Changing a nanobody against farnesyl diphosphate synthase

The target was a farnesyl diphosphate synthase from Betaproteobacteria, an enzyme of isoprenoid synthesis, and the sequence used may cover only one domain. The site lay near the end of the chain, on a mostly helical surface with some loop residues and a mixture of nonpolar, polar and charged side chains.

Target sequence: MPCMDDDDLRRGKPSCHKQYDDATALLVGDALQSLAFDVLSQPQLTKQASQQVSMLSILAKASGSSGMAGGQAIDLESVGKVLTQTELENMHSLKTGALIQAAVLLGAMDGSELEIIAVKKYAACIGLAFQVVDDILDVEADTSTLGKTAGKDADSNKPTYVSILGLAQAKQHAQQLYSDAVAALTPFGEKAKRLRELADFIMQRSF

Starting nanobody, 113 residues: QVQLVESGGGLVQPGRSLRLSCAASGYEVDWYANAWYRQAPGKQRELVASIMTGGRTKYADSVKGRFTISRDNGKNTVYLQMNSLKPEDTAVYYCNVRFMGYWGQGTQVTVSS

Predicted structure:
Amino acid sequence: MPCMDDDDLRRGKPSCHKQYDDATALLVGDALQSLAFDVLSQPQLTKQASQQVSMLSILAKASGSSGMAGGQAIDLESVGKVLTQTELENMHSLKTGALIQAAVLLGAMDGSELEIIAVKKYAACIGLAFQVVDDILDVEADTSTLGKTAGKDADSNKPTYVSILGLAQAKQHAQQLYSDAVAALTPFGEKAKRLRELADFIMQRSF
Amino acid sequence: QVQLVESGGGLVQPGRSLRLSCAASGYEVDWYANAWYRQAPGKQRELVASIMTGGRTKYADSVKGRFTISRDNGKNTVYLQMNSLKPEDTAVYYCNVRFMGYWGQGTQVTVSS
């Protein structure tokens, strides 16, 4: 439902529309998380109920305080603070990486222990690479609009890979994470073609 | 140890063809994106062609329709077939593992009458 105010009732409520879009985006995210649990809890999803409970537990831990929500809390507390690269990677491993790793693990539940180790390594590396590339893209977008960066500097007082490492070193770090991710897939040979394509897709956004 | 060795460059007349080869070791060419770059004297290095792990290719506008990137997984080699060469194609050509940043030593291509 769109928000209402007196100035905008006749014109489709531009300021109300902006606030409603932000609230709607939040609700979509909440609904998508609930949908994932709905899908995983469907009757007879797996032949053994214990496996299905394990899948639900993997998603719950990845979403909760020991995963994405915990990482989001650390991110919010980090505004205005200096983080080391290690601290930044710990935060991103939770905020973004936990759900990526959960998705990969859910897809590989029937794999051997070695296969699960390999895909976990891949997921950890690609999750961080995704964030390094995002930080690079933000800087490159800001460079194209230099006259508008003064206010962003105040709002972007959060640590990023570029602010900690510099642009050249952030690019090198993304390339190393990509290399490690693809190397982890070696045991799969041709079976991992689509995962290699996903790694390419993440990197080509900036490289 | 990733190593890339380019070969096949040389002096050719305009309108002729060359095929550049990039012999790779230390990785599988079809598991990584590969690219050819070139650098003419006094100019910045530019992307000429790339081939992604899934086989999709892209080309700079200046070489579309004339150049073809390909790979031979059995020989672990990436190729650049360069047809209808022009003097402005004169450059040192480098092969590259695109997203890992490994470079070969380069091979000179000179197109002059």
């Amino acid at each position: 439902m769109p928000c209402m105010d007196d100035d905008d009732l006749r014109r489709g409520k531009p300021s109300c529309h902006k606030q409603y879009d932000d609230a709607t985006a939040l609700l979509v995210g909440d609904a998508l998380q609930s949908l994932a649990f709905d899908v995983l809890s469907q009757p007879q999803l797996t032949k053994q109920a214990s496996q299905q409970v394990s899948m639900l537990s993997i998603l719950a831990k990845a979403s909760g305080s020991s995963g994405m929500a915990g990482g989001q809390a650390i991110d919010l507390e980090s505004v205005g603070k200096v983080l080391t690269q290690t601290e930044l990677e710990n935060m991103h491993s939770l905020k973004t990486g936990a759900l990526i790793q959960a998705a990969v693990l859910l897809g590989a539940m029937d794999g051997s222990e070695l296969e699960i180790i390999a895909v976990k390594k891949y997921a950890a590396c690609i999750g961080l690479a995704f964030q390094v590339v995002d930080d690079i893209l933000d800087v490159e977008a800001d460079t194209s609009t230099l006259g508008k960066t003064a206010g962003k500097d105040a709002d972007s007082n959060k640590p990023t890979y570029v602010s900690i490492l510099g642009l050249a070193q952030a690019k090198q770090h993304a390339q190393q994470l990509y290399s490690d991710a693809v190397a982890a897939l070696t045991p799969f040979g041709e079976k991992a073609k689509r995962l290699r394509e996903l790694a390419d897709f993440i990197m080509q956004r900036s490289f | 140890q990733v190593q890339l060795v380019e070969s096949g460059g040389g002096l050719v007349q305009p309108g002729r063809s060359l095929r550049l080869s990039c012999a790779a070791s230390g990785y599988e060419v079809d598991w990584y994106a590969n690219a050819w770059y070139r650098q003419a004297p006094g100019k910045q290095r530019e992307l000429v062609a790339s081939i992604m792990t899934g086989g999709r290719t892209k080309y700079a506008d200046s070489v579309k329709g004339r150049f073809t990137i390909s790979r031979d997984n059995g020989k672990n080699t990436v190729y650049l077939q360069m047809n209808s060469l022009k003097p402005e194609d004169t450059a040192v050509y480098y092969c590259n593992v695109r997203f890992m940043g490994y470079w070969g030593q380069g091979t000179q291509v000179t197109v002059s009458s």

All structures and outcomes here were computed, and no affinity was measured. Residues are numbered sequentially along each chain, without an antibody numbering scheme. Changes were always to the binder, whose three variable loops are CDR1, CDR2 and CDR3. Each mutant was built from and compared with the current lead, initially the starting nanobody.

1. Our model suggested that Trp31Tyr in CDR1, Met52Tyr in CDR2 and Met100Ser in CDR3 together enhanced recognition of the target. Trp31 had rested against the target's Thr186, Gly189 and Arg196. Tyr31 gave up Thr186 but added a hydrogen bond to the backbone of Glu190. Tyr52 covered the target's Asp200 and Gln204, as methionine had, while the short Ser100 let go of Tyr178 and Ser179. Elsewhere, the binder's Lys58 replaced Arg98 in bonding to the backbone of the target's Phe207, and the binder's Phe99 left Asp200 and Gln204 and reached Gln175. Tyrosine offers both a flat face and a hydroxyl, which may suit this mixed surface, but no single change could be credited. All three were carried forward.

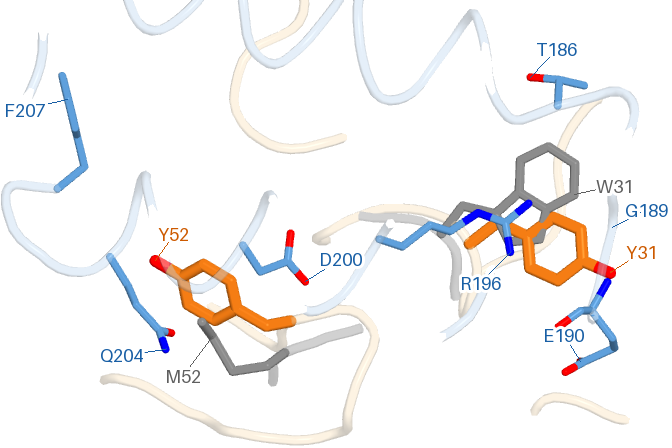
Trp31Tyr and Met52Tyr near the target's Glu190, Arg196, Asp200 and Gln204, with old side chains gray, new ones orange and target residues blue. Here and below, any dashes link polar atoms that lie close in one sampled model; only those that persist from model to model count as bonds in the text.

2. Consider Tyr52Asn with Lys58Tyr, both in CDR2, which greatly worsened predicted binding. In the current lead, Tyr52 lay against the target's Asp200 and Gln204, and Lys58 touched Phe207 and bonded to its backbone. The mutant could not be placed reliably on the target, so its contacts were unknown. Asparagine offers much less surface than tyrosine, and a rigid ring at 58 may not reach where flexible lysine did.

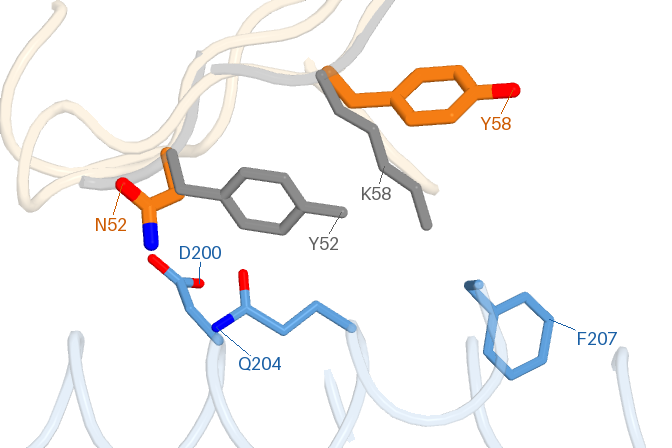
Tyr52Asn and Lys58Tyr, laid onto the earlier design's pose, beside the target's Asp200, Gln204 and Phe207.

3. Carrying Tyr52Leu and Lys58Asn, the binder was predicted to attach far less firmly. No dependable complex emerged. Leucine kept position 52 nonpolar but lacked the flat ring that had covered the target's Asp200 and Gln204, and asparagine may have been too short to reach Phe207. Either could have been responsible.

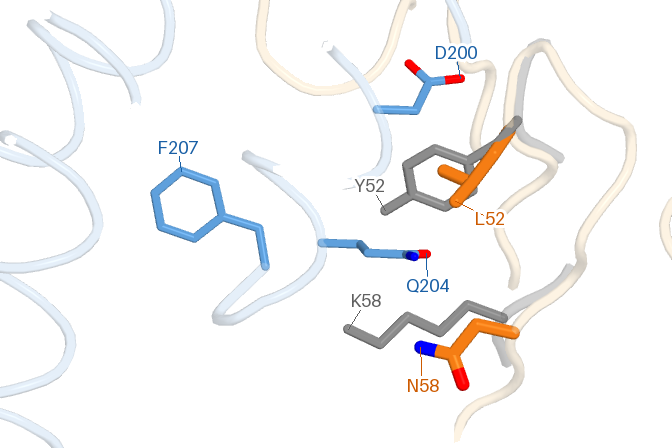
Tyr52Leu and Lys58Asn beside the target's Asp200, Gln204 and Phe207.

4. Our model suggested that Tyr31Gln, Thr53His and Phe99Ile, one in each loop, severely hindered recognition. Tyr31 had met the target's Gly189, Glu190 and Arg196. Thr53 had touched Arg196 and held Asp200 through both backbone and side chain, and Phe99 had lain against Gln175, Tyr178, Met203 and Phe207. The mutant's position was uncertain. Removing two rings while enlarging a small hydrogen-bonding residue plausibly disturbed much of the interface at once.

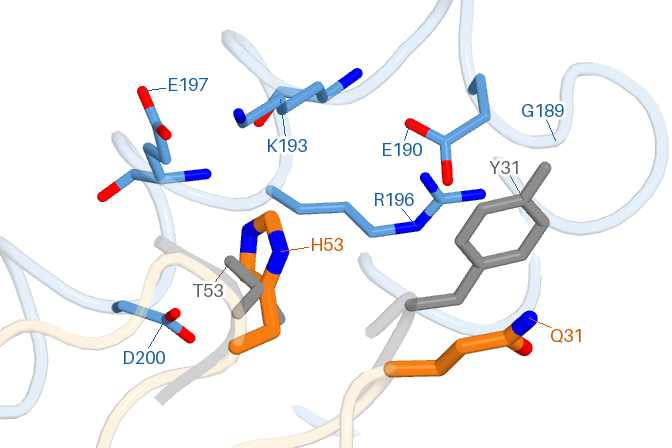
Thr53His and Tyr31Gln near the target's Gly189, Glu190, Arg196 and Asp200.

5. Consider Asn34Ile in CDR1 with Tyr52Phe, a pair that made predicted binding much worse. Asn34 had made no lasting contact with the target, and phenylalanine preserved the ring that had rested on Asp200 and Gln204, so the earlier contacts did not explain why no convincing complex formed. The missing hydroxyl may have mattered beside those polar residues, or isoleucine may have disturbed the binder's own structure.

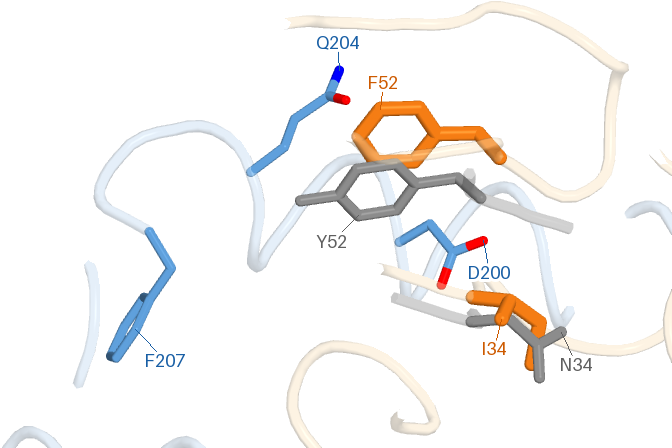
Tyr52Phe and Asn34Ile, shown with the target's Asp200, Gln204 and Phe207.

6. Carrying Tyr32Ile in CDR1 and Arg98Gly in CDR3, the binder was expected to attach more firmly. Tyr32 had touched the target's Val182 and hydrogen-bonded to Thr186. Ile32 lost that bond but settled against both Val182 and Tyr178, a nonpolar patch suited to a branched hydrocarbon. Arg98 had only grazed Phe207, and Gly98 just brushed Gln175, Tyr178 and Ser179. The binder's Ala33 now touched Tyr178 and bonded to it through the backbone, and Tyr31 gained a bond to Glu190, although Arg56 lost its bond to Gln204 and Phe99 left Met203. The smaller residues may have let the loops approach Tyr178, though their effects were not separated. This became the current lead.

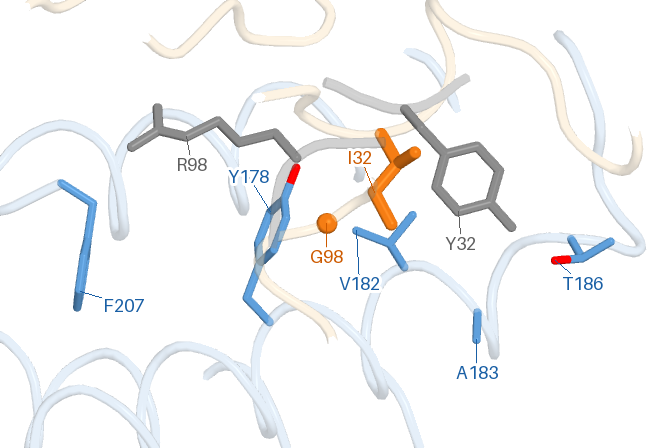
Tyr32Ile and Arg98Gly near the target's Tyr178, Val182, Thr186 and Phe207.

7. Our model suggested that Ala33Asn with Phe99Ile strongly hindered recognition. Both original residues had leaned on the target's Tyr178, with Ala33 also bonding to it and Phe99 also touching Gln175. No trustworthy arrangement was found for the mutant. Asparagine may have crowded the close backbone approach, and isoleucine lacks the broad face of phenylalanine.

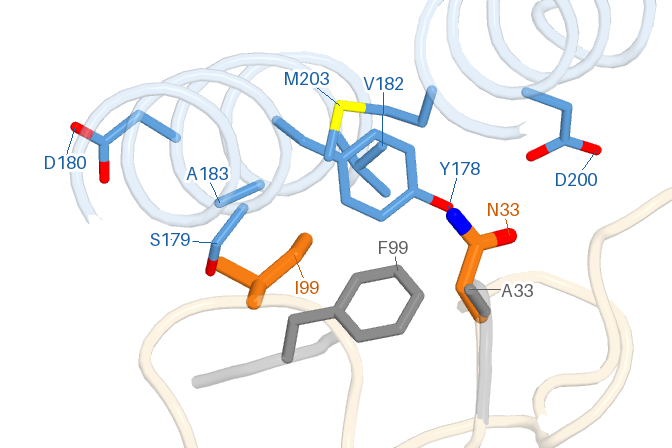
Phe99Ile and Ala33Asn, laid onto the earlier design's pose, near the target's Tyr178, Val182 and Met203.

8. Consider Tyr31Leu with Ala33Gly, which sharply worsened predicted binding. Tyr31 had touched the target's Gly189, Glu190 and Arg196 and hydrogen-bonded to Glu190, something leucine's side chain cannot do. Glycine removed the methyl group beside the target's Tyr178 and may have loosened CDR1. With no reliable model of the complex, these explanations remained tentative.

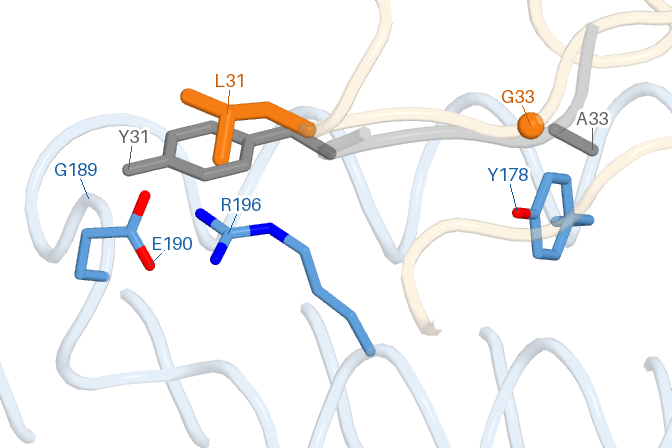
Tyr31Leu and Ala33Gly near the target's Tyr178, Gly189, Glu190 and Arg196.

9. Carrying Tyr52Met alone, the binder was predicted to attach much less firmly. Tyr52 had by now spread across the target's Asp200, Met203 and Gln204. Methionine kept Asp200 and reached Tyr178 but lost the other two. Restoring the starting residue isolated the value of tyrosine in the current lead, and suggested that a thin, flexible chain covered this stretch of helix less well.

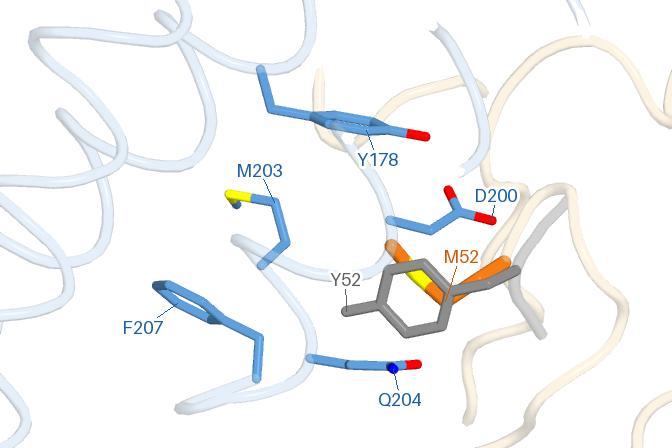
Tyr52Met among the target's Tyr178, Asp200, Met203 and Gln204.

10. Our model suggested that Tyr52Leu, this time on its own, greatly hindered recognition. The mutant had no well-defined position on the target. Being nonpolar was apparently not enough to replace tyrosine against Asp200, Met203 and Gln204, perhaps because leucine is shorter, branched and without a hydroxyl.

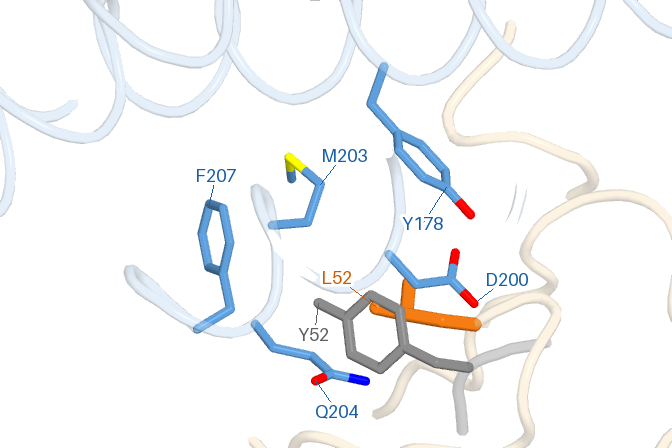
Tyr52Leu among the target's Tyr178, Asp200, Met203 and Gln204.

11. Consider Gly54Ser in CDR2 with Phe99Ile, which left predicted binding far worse. Gly54 had only skimmed the target's Asp200, while Phe99 had rested on Gln175 and Tyr178. The complex could not be modelled with confidence. Every mutant containing Ile99 had fared badly, hinting that the ring mattered, but that change was never tested alone. Serine might also have strained a turn that favored glycine.

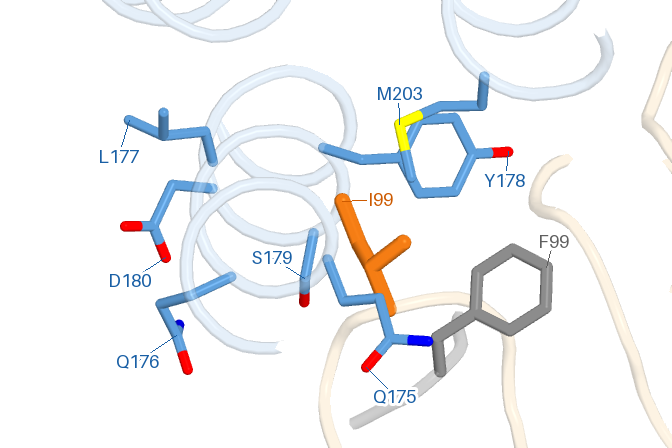
Phe99Ile, laid onto the earlier design's pose, near the target's Gln175, Tyr178 and Met203.

12. Carrying Lys58His, the binder was expected to attach more firmly. Lys58 had touched the target's Gln204 and Phe207 and bonded to their backbones. His58 bonded instead to the backbone of Ser206 and lay against Ser206 and Phe207. Its compact ring, able both to pack and to hydrogen-bond, may fit the end of the target chain better. The wider interface shifted too: the binder's framework residues Tyr37 and Leu47 gained a bond to Gln175 and contact with Phe207, respectively. Tyr31 gained a backbone bond to Arg196 while losing Gly189 and a bond to Glu190. The binder's Asp30 also no longer sat near the like-charged Glu190, which may have eased repulsion. This became the current lead.

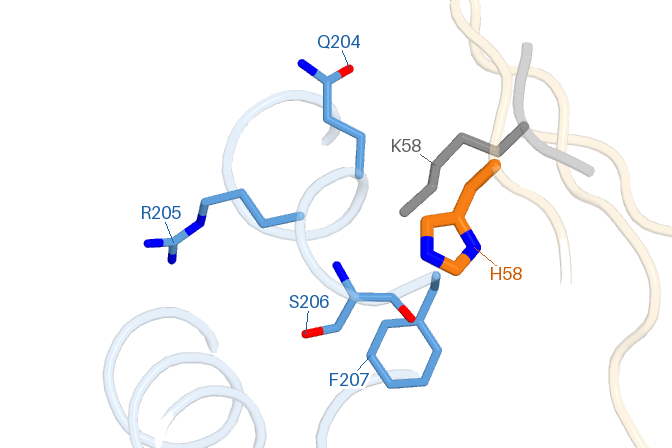
Lys58His beside the target's Gln204, Ser206 and Phe207.

13. Our model suggested that Tyr52Phe, His58Asn and Gly98Tyr together severely hindered recognition. In the current lead, Tyr52 also touched the target's Phe207 and hydrogen-bonded to its backbone, a bond that phenylalanine's side chain cannot make. Asparagine removed the ring lying on Ser206 and Phe207, and tyrosine added bulk where Gly98 had sat close to Gln175, Tyr178 and Ser179. No credible complex was obtained, and any of the three could have contributed.

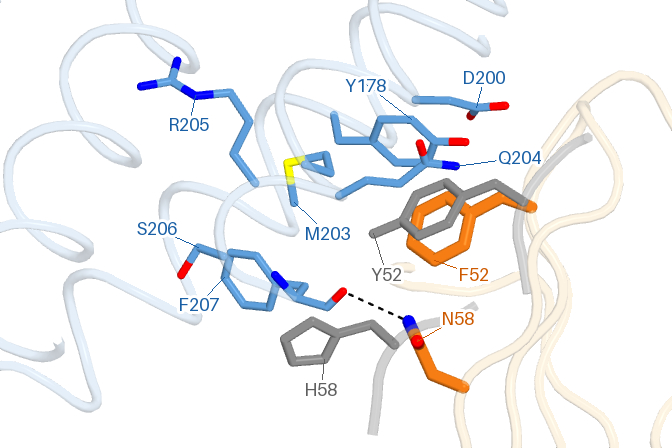
Tyr52Phe and His58Asn near the target's Asp200, Gln204, Ser206 and Phe207.

14. Consider Tyr52Arg, which made predicted binding far worse. Arginine might in principle have paired with the target's Asp200, but the mutant found no reliable placement. A long, charged chain was probably a poor substitute for a ring that also lay against the nonpolar Met203 and Phe207.

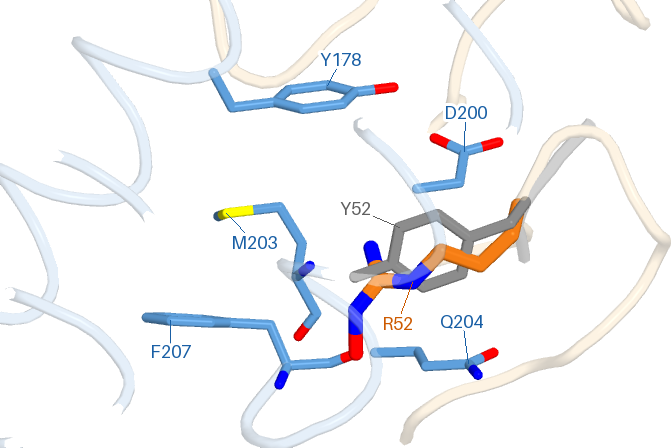
Tyr52Arg among the target's Asp200, Met203, Gln204 and Phe207.

15. Carrying Thr53Met in CDR2, the binder was predicted to attach less firmly. Thr53 had nestled against the target's Asp200, bonding through both backbone and side chain. Met53 kept only the backbone bond and rested on Arg196 instead. The binder's Tyr31 regained Gly189 and Ser50 bonded to the backbone of Phe207, but these gains apparently did not compensate. A small hydroxyl-bearing residue seemed the better partner for the aspartate.

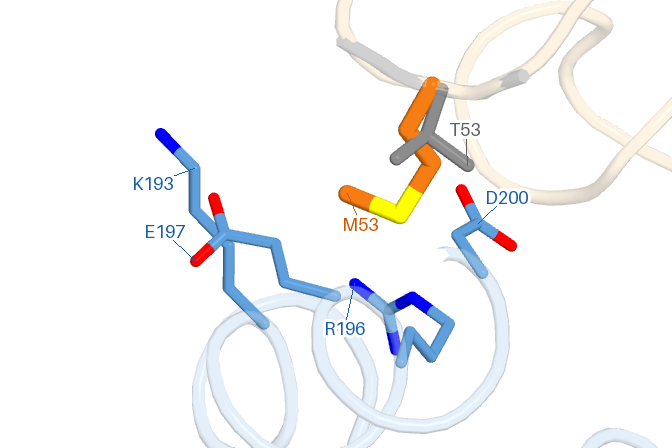
Thr53Met near the target's Arg196, Glu197 and Asp200.

The best design overall was mutant 12, carrying Trp31Tyr, Tyr32Ile, Met52Tyr, Lys58His, Arg98Gly and Met100Ser. Its predicted binding was far better than that of the starting nanobody, although confidence in the modelled interface was only moderate.

Final sequence: QVQLVESGGGLVQPGRSLRLSCAASGYEVDYIANAWYRQAPGKQRELVASIYTGGRTHYADSVKGRFTISRDNGKNTVYLQMNSLKPEDTAVYYCNVGFSGYWGQGTQVTVSS

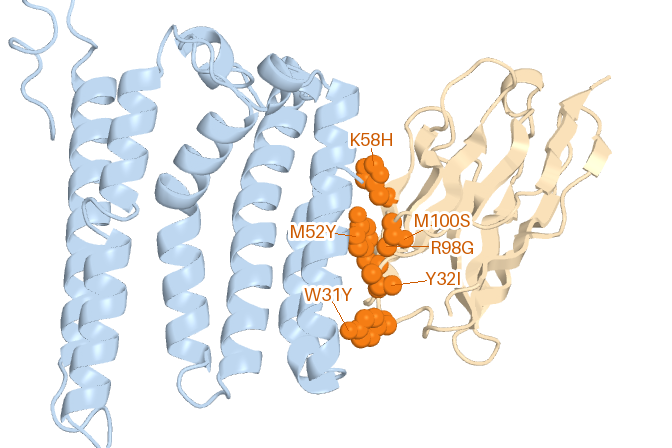
The whole final complex, with the target pale blue, the binder pale orange and side chains that differ from the start as orange spheres.

The predictions favored a binder whose CDR2 covered the target from Asp200 to Phe207. The clearest preferences, each backed by single changes, were tyrosine at 52 to lie across Asp200, Met203 and Gln204 and bond to Phe207, threonine at 53 to hydrogen-bond with Asp200, and histidine at 58 against Ser206 and Phe207. Around the target's Tyr178 and Val182, they favored nonpolar Ile32, small Ala33 and Gly98, and aromatic Phe99, with the binder's Tyr31 on Arg196 nearby, though this evidence came only from combined changes. They argued against methionine, leucine or arginine at 52 and methionine at 53 and, less certainly, against removing the rings at 31 and 99 or adding bulk beside Tyr178.